# Substitutions in a minibinder against a putative Se/S carrier protein

The target is a bacterial putative Se/S carrier protein-like domain-containing protein.

Target sequence: MKCVFIFESIHRVMKAEKLLKGKGIKIDLVPVPREISSDCGVAIELSTDSEKEACLLLGENKVSILECYARGPEGRFEKKVEIKI

Starting binder sequence: HLSADEIEARIREIAQRVAHRFVPPERSKALIDALLAAAILYRRSRDPQGLLDFMRDYYENHIDKFSALGLNAALIDEISREFAAEMKRLFQ

Co-folded model of the target and the binder:
């Protein structure tokens, strides 16, 4: 199962990408789904298995995640509990 | 051969140059941010039409912001074509 991290700006996305890839966490950059309102048009998609590790790394580097959504097998998005970093 | 950091710097330089042809530098942040988003998606997809589609969709979802800059759909399409050509050149 995949989750999608929403960030407040493209600069946050780019910093998060560098950090996550640097740690060897597999990610993908995707357009923010149209169902989700965001000032930033790009989100980070990753495995739910990597979520906790990713959140810890971003928090240690002061990169805030605005929201996290779960992406089910059929591509429907369900908002997860807000991630506090 | 350019490093990831050098490619990112080149993308920012191009986005600024393109944006400043259409919007005063002091008001260009929103357009530059949109172009940066388009570039990092293009880096993965290598799809010029996908870049144009992203820019048009982004404009439509933030129409008040771009209208305040004097930008309309036709101008966004023009900016996007110019930027897509630059991205194609950068990533060929």
């Amino acid at each position: 199962m995949k989750c999608v991290f929403i960030f407040e700006s493209i600069h946050r996305v780019m910093k998060a990408e560098k950090l996550l890839k640097g740690k060897g966490i597999k990610i993908d950059l995707v357009p923010v789904p149209r169902e989700i309102s965001s000032d930033c048009g790009v989100a980070i998609e990753l495995s739910t298995d990597s979520e906790k590790e990713a959140c810890l790394l971003l928090g240690e580097n002061k990169v805030s995640i605005l929201e996290c959504y779960a992406r089910g097998p059929e591509g429907r998005f369900e908002k997860k509990v807000e991630i506090k970093i | 051969h350019l490093s990831a950091d050098e490619i990112e710097a080149r993308i920012r330089e191009i986005a600024q140059r393109v944006a400043h042809r259409f919007v005063p530098p002091e008001r260009s942040k929103a357009l530059i941010d949109a172009l940066l988003a388009a570039a990092i998606l293009y880096r993965r997809s290598r799809d010029p039409q996908g870049l144009l589609d992203f820019m048009r969709d982004y404009y439509e979802n933030h129409i008040d912001k771009f209208s305040a800059l004097g930008l309309n759909a036709a101008l966004i399409d023009e900016i996007s074509r110019e930027f897509a050509a630059e991205m194609k050149r950068l990533f060929q």

All structures and binding effects described here are predicted by computation, and none is measured in a laboratory.

1. Problem: What does Tyr58→Gln do in helix 3 of the starting binder? Solution: This design is predicted to bind more weakly, so the start remains the working design. Tyr58 hydrogen-bonds to the backbone of target Asp39 and rests against Gly41. The variant cannot be placed reliably, which suggests that the starting interface needs this support.

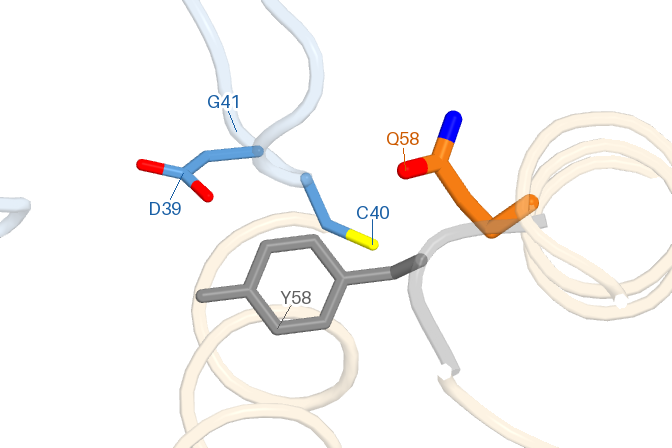
Tyr58→Gln near target Asp39, Cys40 and Gly41, with the old side chain gray, the new one orange and target residues blue. Here and below, any dashes link polar atoms that lie close in one sampled model; some don't hold up in repeat predictions, and the text doesn't count them.

2. Problem: How does Leu41→Phe, in binder helix 2, fare? Solution: Much weaker binding is predicted, and leucine stays. Leu41 fits against target Val30, Pro31 and Val42, while the variant has no dependable binding position. Phenylalanine is also hydrophobic, so the likely difficulty is the size and shape of its ring.

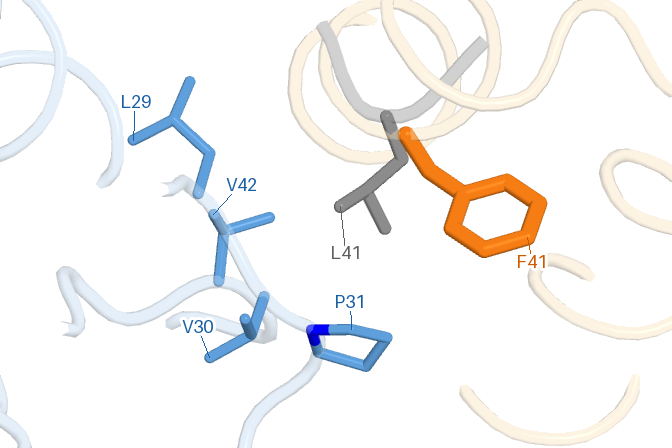
Leu41→Phe overlaid on the earlier pose, beside target Val30, Pro31 and Val42.

3. Problem: What follows from Asp33→Phe in binder helix 2? Solution: The design is predicted to bind far more weakly and is set aside. Asp33 lies against target Ile10. A hydrophobic replacement might seem to suit that neighbor, but no convincing complex emerges, perhaps because the site favors a small polar group.

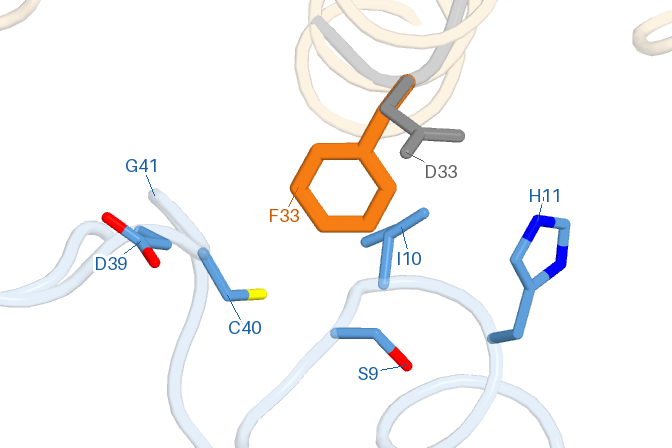
Asp33→Phe overlaid on the earlier pose, near target Ile10, His11 and Cys40.

4. Problem: What is the effect of Arg43→His in binder helix 2? Solution: Predicted binding is much weaker, so arginine is retained. Arg43 forms a salt bridge with target Glu17, despite the positive Lys21 nearby. The variant's placement is uncertain, but a shorter, mostly neutral histidine would be unlikely to preserve that bridge.

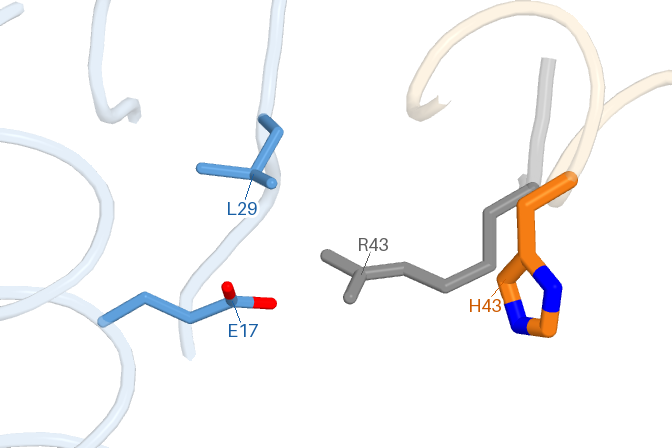
Arg43→His overlaid on the earlier pose, with target Glu17 and Leu29.

5. Problem: How does Arg12→Val, in binder helix 1, affect binding? Solution: This variant is predicted to bind far more tightly and becomes the working design. Arg12 leans on target Met14, which valine only grazes. The reduced contact does not itself explain the gain, though removing a long, charged side chain beside a hydrophobic residue may help.

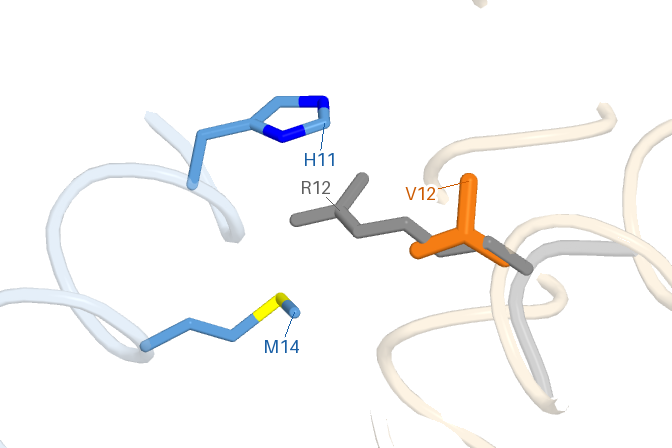
Arg12→Val beside target His11 and Met14.

6. Problem: What happens when Asp33→Pro in binder helix 2 accompanies Tyr58→Ile in helix 3? Solution: The design is expected to bind much more weakly, and neither substitution is kept. In the working design, Asp33 touches target Ile10 and now hydrogen-bonds to His11, while Tyr58 engages target Asp39 and Gly41. Neither new side chain can hydrogen-bond, and proline may distort the helix. The modelled complex is unreliable, and the two effects cannot be separated.

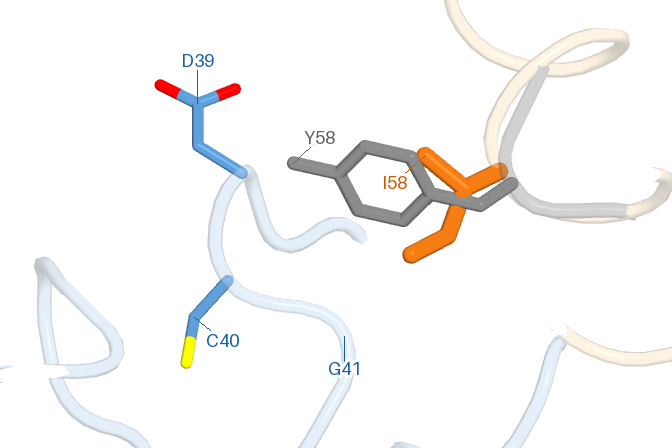
Tyr58→Ile overlaid on the earlier pose, near target Asp39 and Gly41.

7. Problem: What does Asn61→Arg do in binder helix 3? Solution: Tighter binding is predicted, and Arg61 joins the working design. Asparagine makes no consistent contact, whereas arginine lies along target Arg34 and hydrogen-bonds to the backbone of Val32 and Ile36. Its reach and hydrogen-bond donors appear to suit this loop well enough to outweigh the closeness of two positive charges.

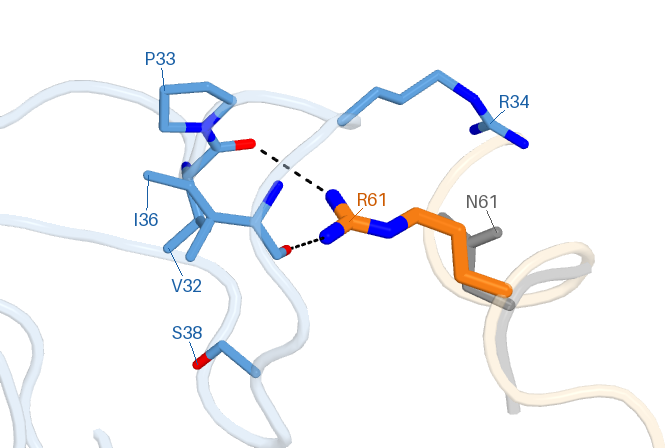
Asn61→Arg with target Val32, Pro33, Arg34 and Ile36.

8. Problem: How does the binder respond to Arg43→Pro in helix 2? Solution: It is predicted to bind more weakly, so Arg43 stays. Proline gives up the salt bridge to target Glu17 without finding another lasting contact, and binder Phe54 loses touch with target Gly41. As with histidine, the missing charge pair is a plausible cause, and proline may also strain the helix.

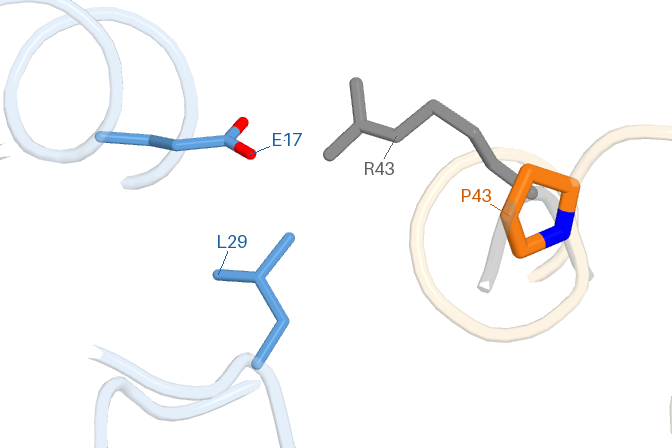
Arg43→Pro near target Glu17 and Leu29.

9. Problem: What comes of pairing Ala37→Leu in binder helix 2 with Tyr58→Phe in helix 3? Solution: Computed binding is far weaker, and both are dropped. Ala37 sits against target Ile10, where leucine may be too large, and phenylalanine lacks the hydroxyl that Tyr58 offers to the backbone of target Asp39. No trustworthy arrangement is found, and neither substitution can be blamed alone.

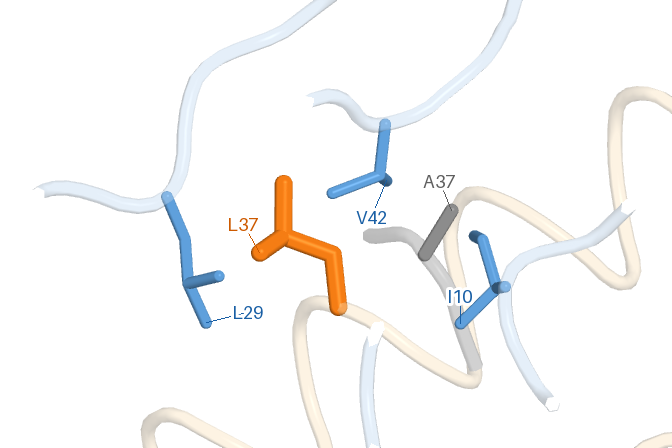
Ala37→Leu among target Ile10, Leu29 and Val42.

10. Problem: What does Tyr58→Gln do in helix 3 of a binder carrying Val12 and Arg61? Solution: Here the design is predicted to bind more tightly, and Gln58 is carried forward. Glutamine loses the hydrogen bond to target Asp39 and only brushes Gly41, so the contacts do not explain the gain. The same substitution is unfavorable in design 1, showing that its effect depends on the rest of the binder. Possibly Arg61's hold on the nearby target loop makes tyrosine dispensable.

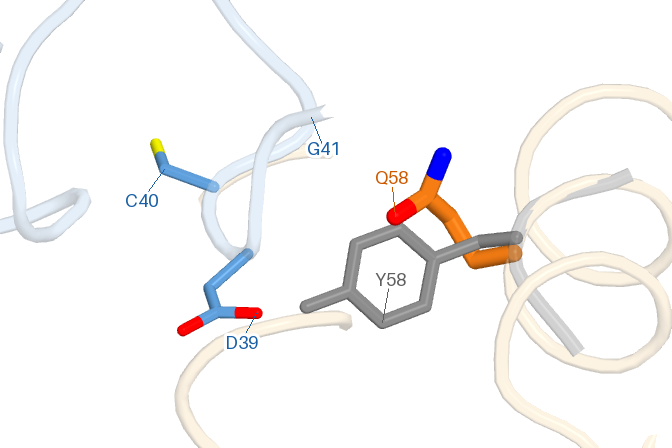
Tyr58→Gln beside target Asp39, Cys40 and Gly41.

11. Problem: How does Asp5→Glu, in binder helix 1, fare? Solution: Predicted binding is essentially unchanged, and the working design keeps Asp5. Aspartate forms a salt bridge with target Lys18, while the longer glutamate finds no regular partner. That bridge therefore seems to contribute little.

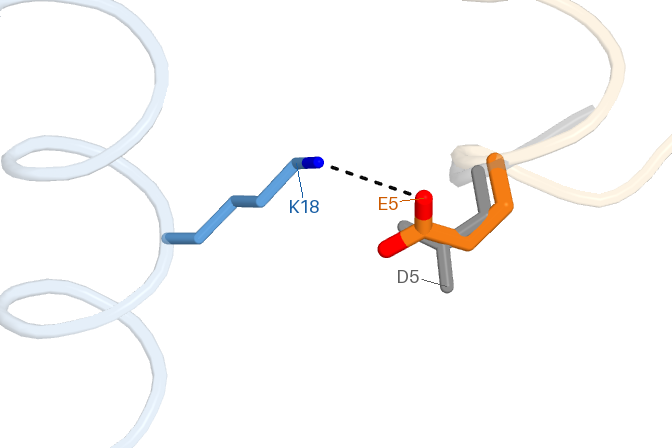
Asp5→Glu near target Lys18.

12. Problem: What is the effect of Ala37→Phe in binder helix 2? Solution: The design is predicted to bind much more weakly, so alanine remains. Alanine touches target Ile10, and the ring also reaches Cys40, Gly41 and Val42. Binder Ile40 and Leu41 gain contacts too, but Asp33 loses its hold on target Ile10 and His11. The added bulk probably shifts the helix out of its preferred seat, at a cost the new contacts do not repay.

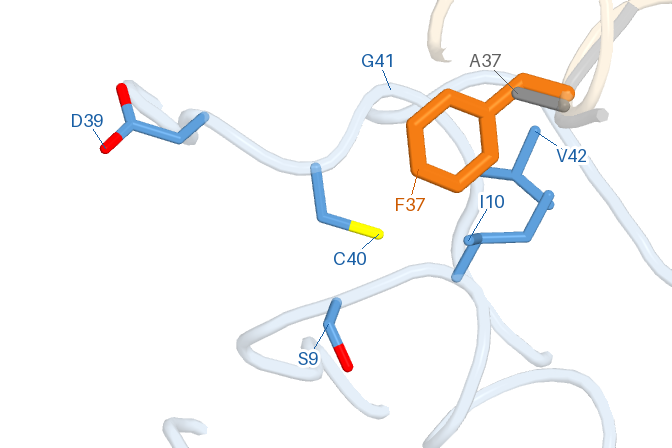
Ala37→Phe with target Ile10, Cys40, Gly41 and Val42.

13. Problem: What follows from Leu41→Tyr in binder helix 2? Solution: Far weaker binding is expected, and the substitution is rejected. Of leucine's target partners, Val30, Pro31 and Val42, tyrosine keeps only Pro31, although binder Phe54 now meets target Pro31 and Val42. Together with design 2, this suggests that the patch fits a branched aliphatic side chain better than an aromatic ring at position 41.

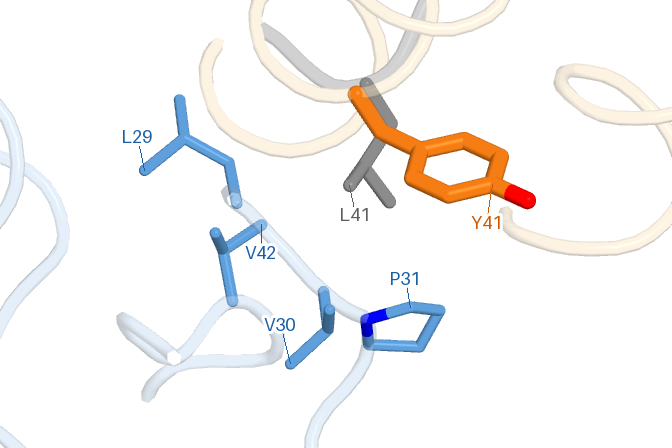
Leu41→Tyr beside target Val30, Pro31 and Val42.

14. Problem: What happens with Leu36→Asn and Ile40→Gly together in binder helix 2? Solution: This design is predicted to bind far more weakly and is not kept. Leu36 covers target Ile10, and Ile40 meets target Met14 and Leu29. The variant cannot be positioned with confidence. Lost hydrophobic surface and a less stable helix are both plausible causes, and each substitution's share is unknown.

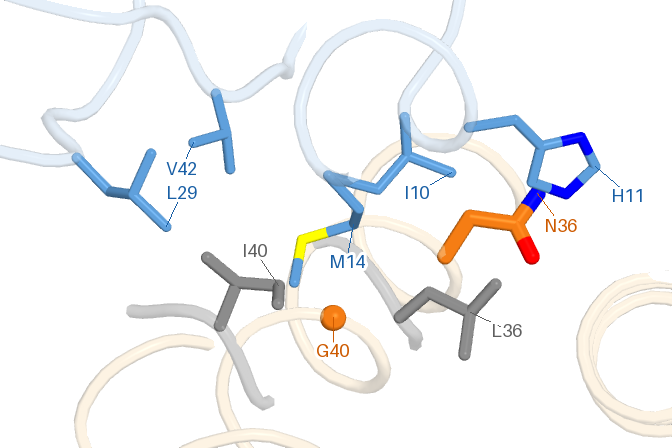
Leu36→Asn and Ile40→Gly near target Ile10, Met14 and Leu29.

15. Problem: How does Leu36→Gln alone, in binder helix 2, affect binding? Solution: The prediction is weaker binding, so Leu36 stays. Both side chains contact target Ile10, which points to chemistry as the difference: a polar amide is presumably a poorer partner for isoleucine than leucine is.

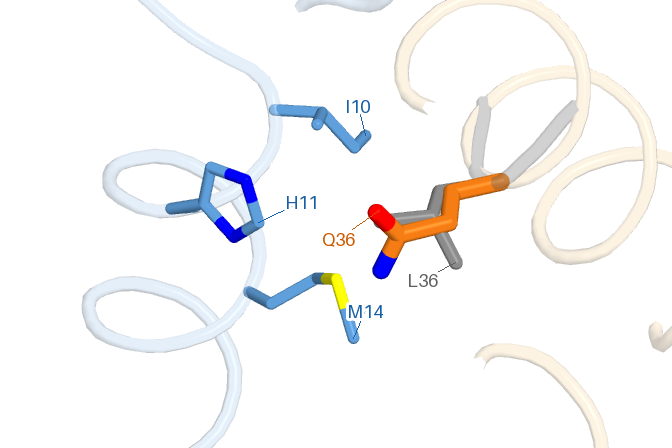
Leu36→Gln with target Ile10, His11 and Met14.

16. Problem: What does Asp33→Leu do in binder helix 2? Solution: The binder is predicted to bind much more weakly, and Asp33 is retained. Aspartate touches target Ile10 and hydrogen-bonds to His11, while the variant yields no credible bound structure. As with phenylalanine, a larger nonpolar side chain seems a poor substitute for a short polar one.

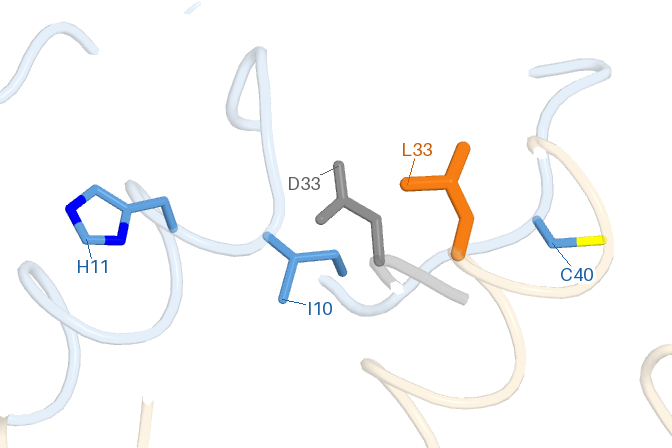
Asp33→Leu beside target Ile10, His11 and Cys40.

17. Problem: How does His62→Ser, in a binder loop, fare? Solution: It is predicted to bind about as tightly as the working design, which keeps His62. Histidine only skims target Ser38 and Asp39, and serine makes no persistent contact, so there is apparently little to lose.

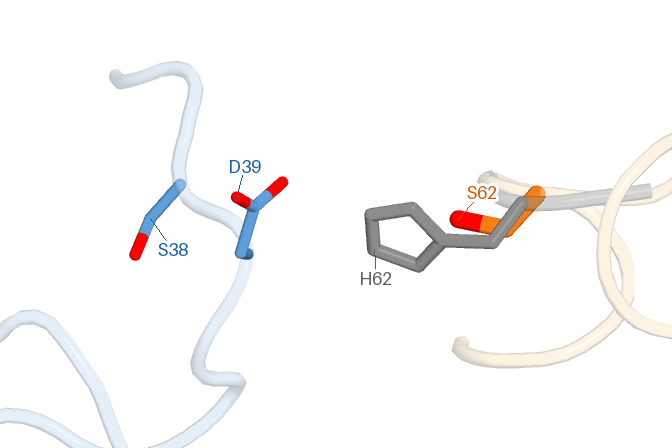
His62→Ser near target Ser38 and Asp39.

18. Problem: What comes of combining Ile40→Leu and Arg44→Gln in binder helix 2? Solution: The design is predicted to bind more tightly, and both substitutions enter the working design. Position 40 keeps target Leu29 and trades Met14 for Ile10. Position 44 exchanges a salt bridge with target Asp28 for contact with Leu29 and a hydrogen bond to its backbone. Binder Ala37 and Phe54 also reach target Val42, and binder Leu41 reaches target Leu29. The binder seems to sit more snugly, though neither substitution can be credited alone.

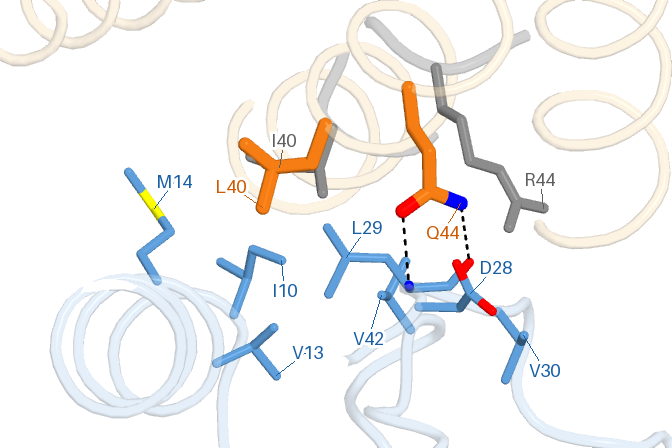
Ile40→Leu and Arg44→Gln with target Ile10, Met14, Asp28 and Leu29.

19. Problem: What is the effect of Gln44→Trp in binder helix 2? Solution: Much weaker binding is predicted, so Gln44 stays. Tryptophan still touches target Leu29 but loses the hydrogen bond to its backbone, and binder Arg61 loses its bond to target Ile36. Binder Arg43 also moves away from target Lys21. The large ring may therefore disturb the fit well beyond its own position.

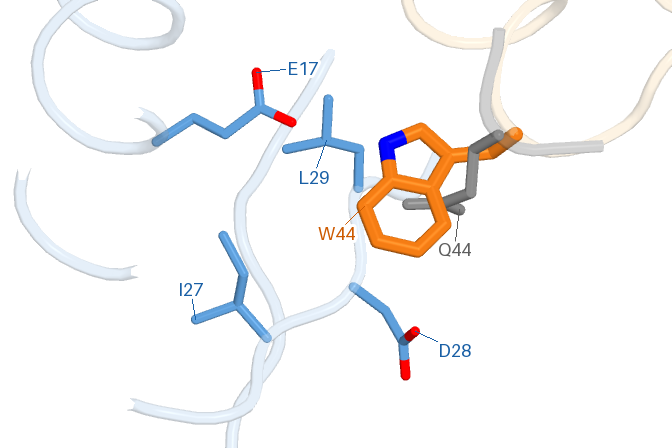
Gln44→Trp near target Glu17, Asp28 and Leu29.

The best overall is design 18, which carries Arg12→Val, Ile40→Leu, Arg44→Gln, Tyr58→Gln and Asn61→Arg. It is predicted to bind far more tightly than the start, with a confidently modelled interface.

Final binder sequence: HLSADEIEARIVEIAQRVAHRFVPPERSKALIDALLAAALLYRQSRDPQGLLDFMRDQYERHIDKFSALGLNAALIDEISREFAAEMKRLFQ

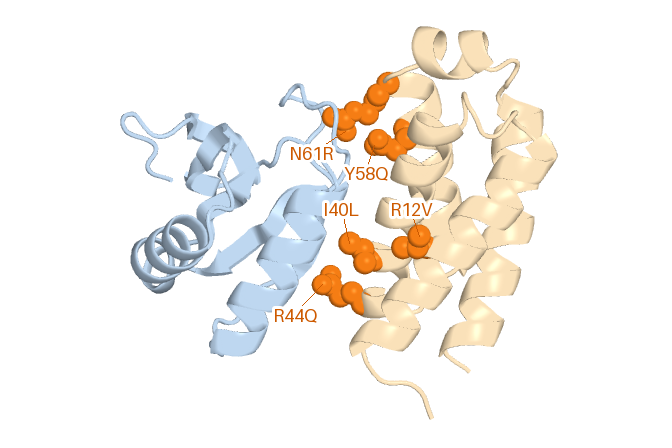
The final complex, with the target pale blue, the binder pale orange and side chains that differ from the start as orange spheres.

The predictions favor a binder whose helix 2 presents a compact aliphatic face to target Ile10, Leu29, Val30, Pro31 and Val42. That means leucine at binder positions 36, 40 and 41 and a small alanine at 37, supported by Phe54 from helix 3.

Around this core, they favor polar side chains of suitable reach: Asp33 for target His11, Arg43 for target Glu17, Gln44 (tested alongside Leu40) for the backbone of target Leu29, and Arg61 for the backbone of target Val32, Pro33 and Ile36. Binder Glu8 and Asp57 form salt bridges with target Lys18 and Arg34, respectively, though their importance is untested. Valine is strongly preferred to arginine at binder position 12, while glutamine at 58 helps only in the design that already has Val12 and Arg61. The substitutions tried at 5 and 62 matter little.

In the binder, the predictions argue against aromatic rings at 37, 41 and 44, large hydrophobic side chains at 33, a polar side chain at 36, and giving up the salt bridge at 43.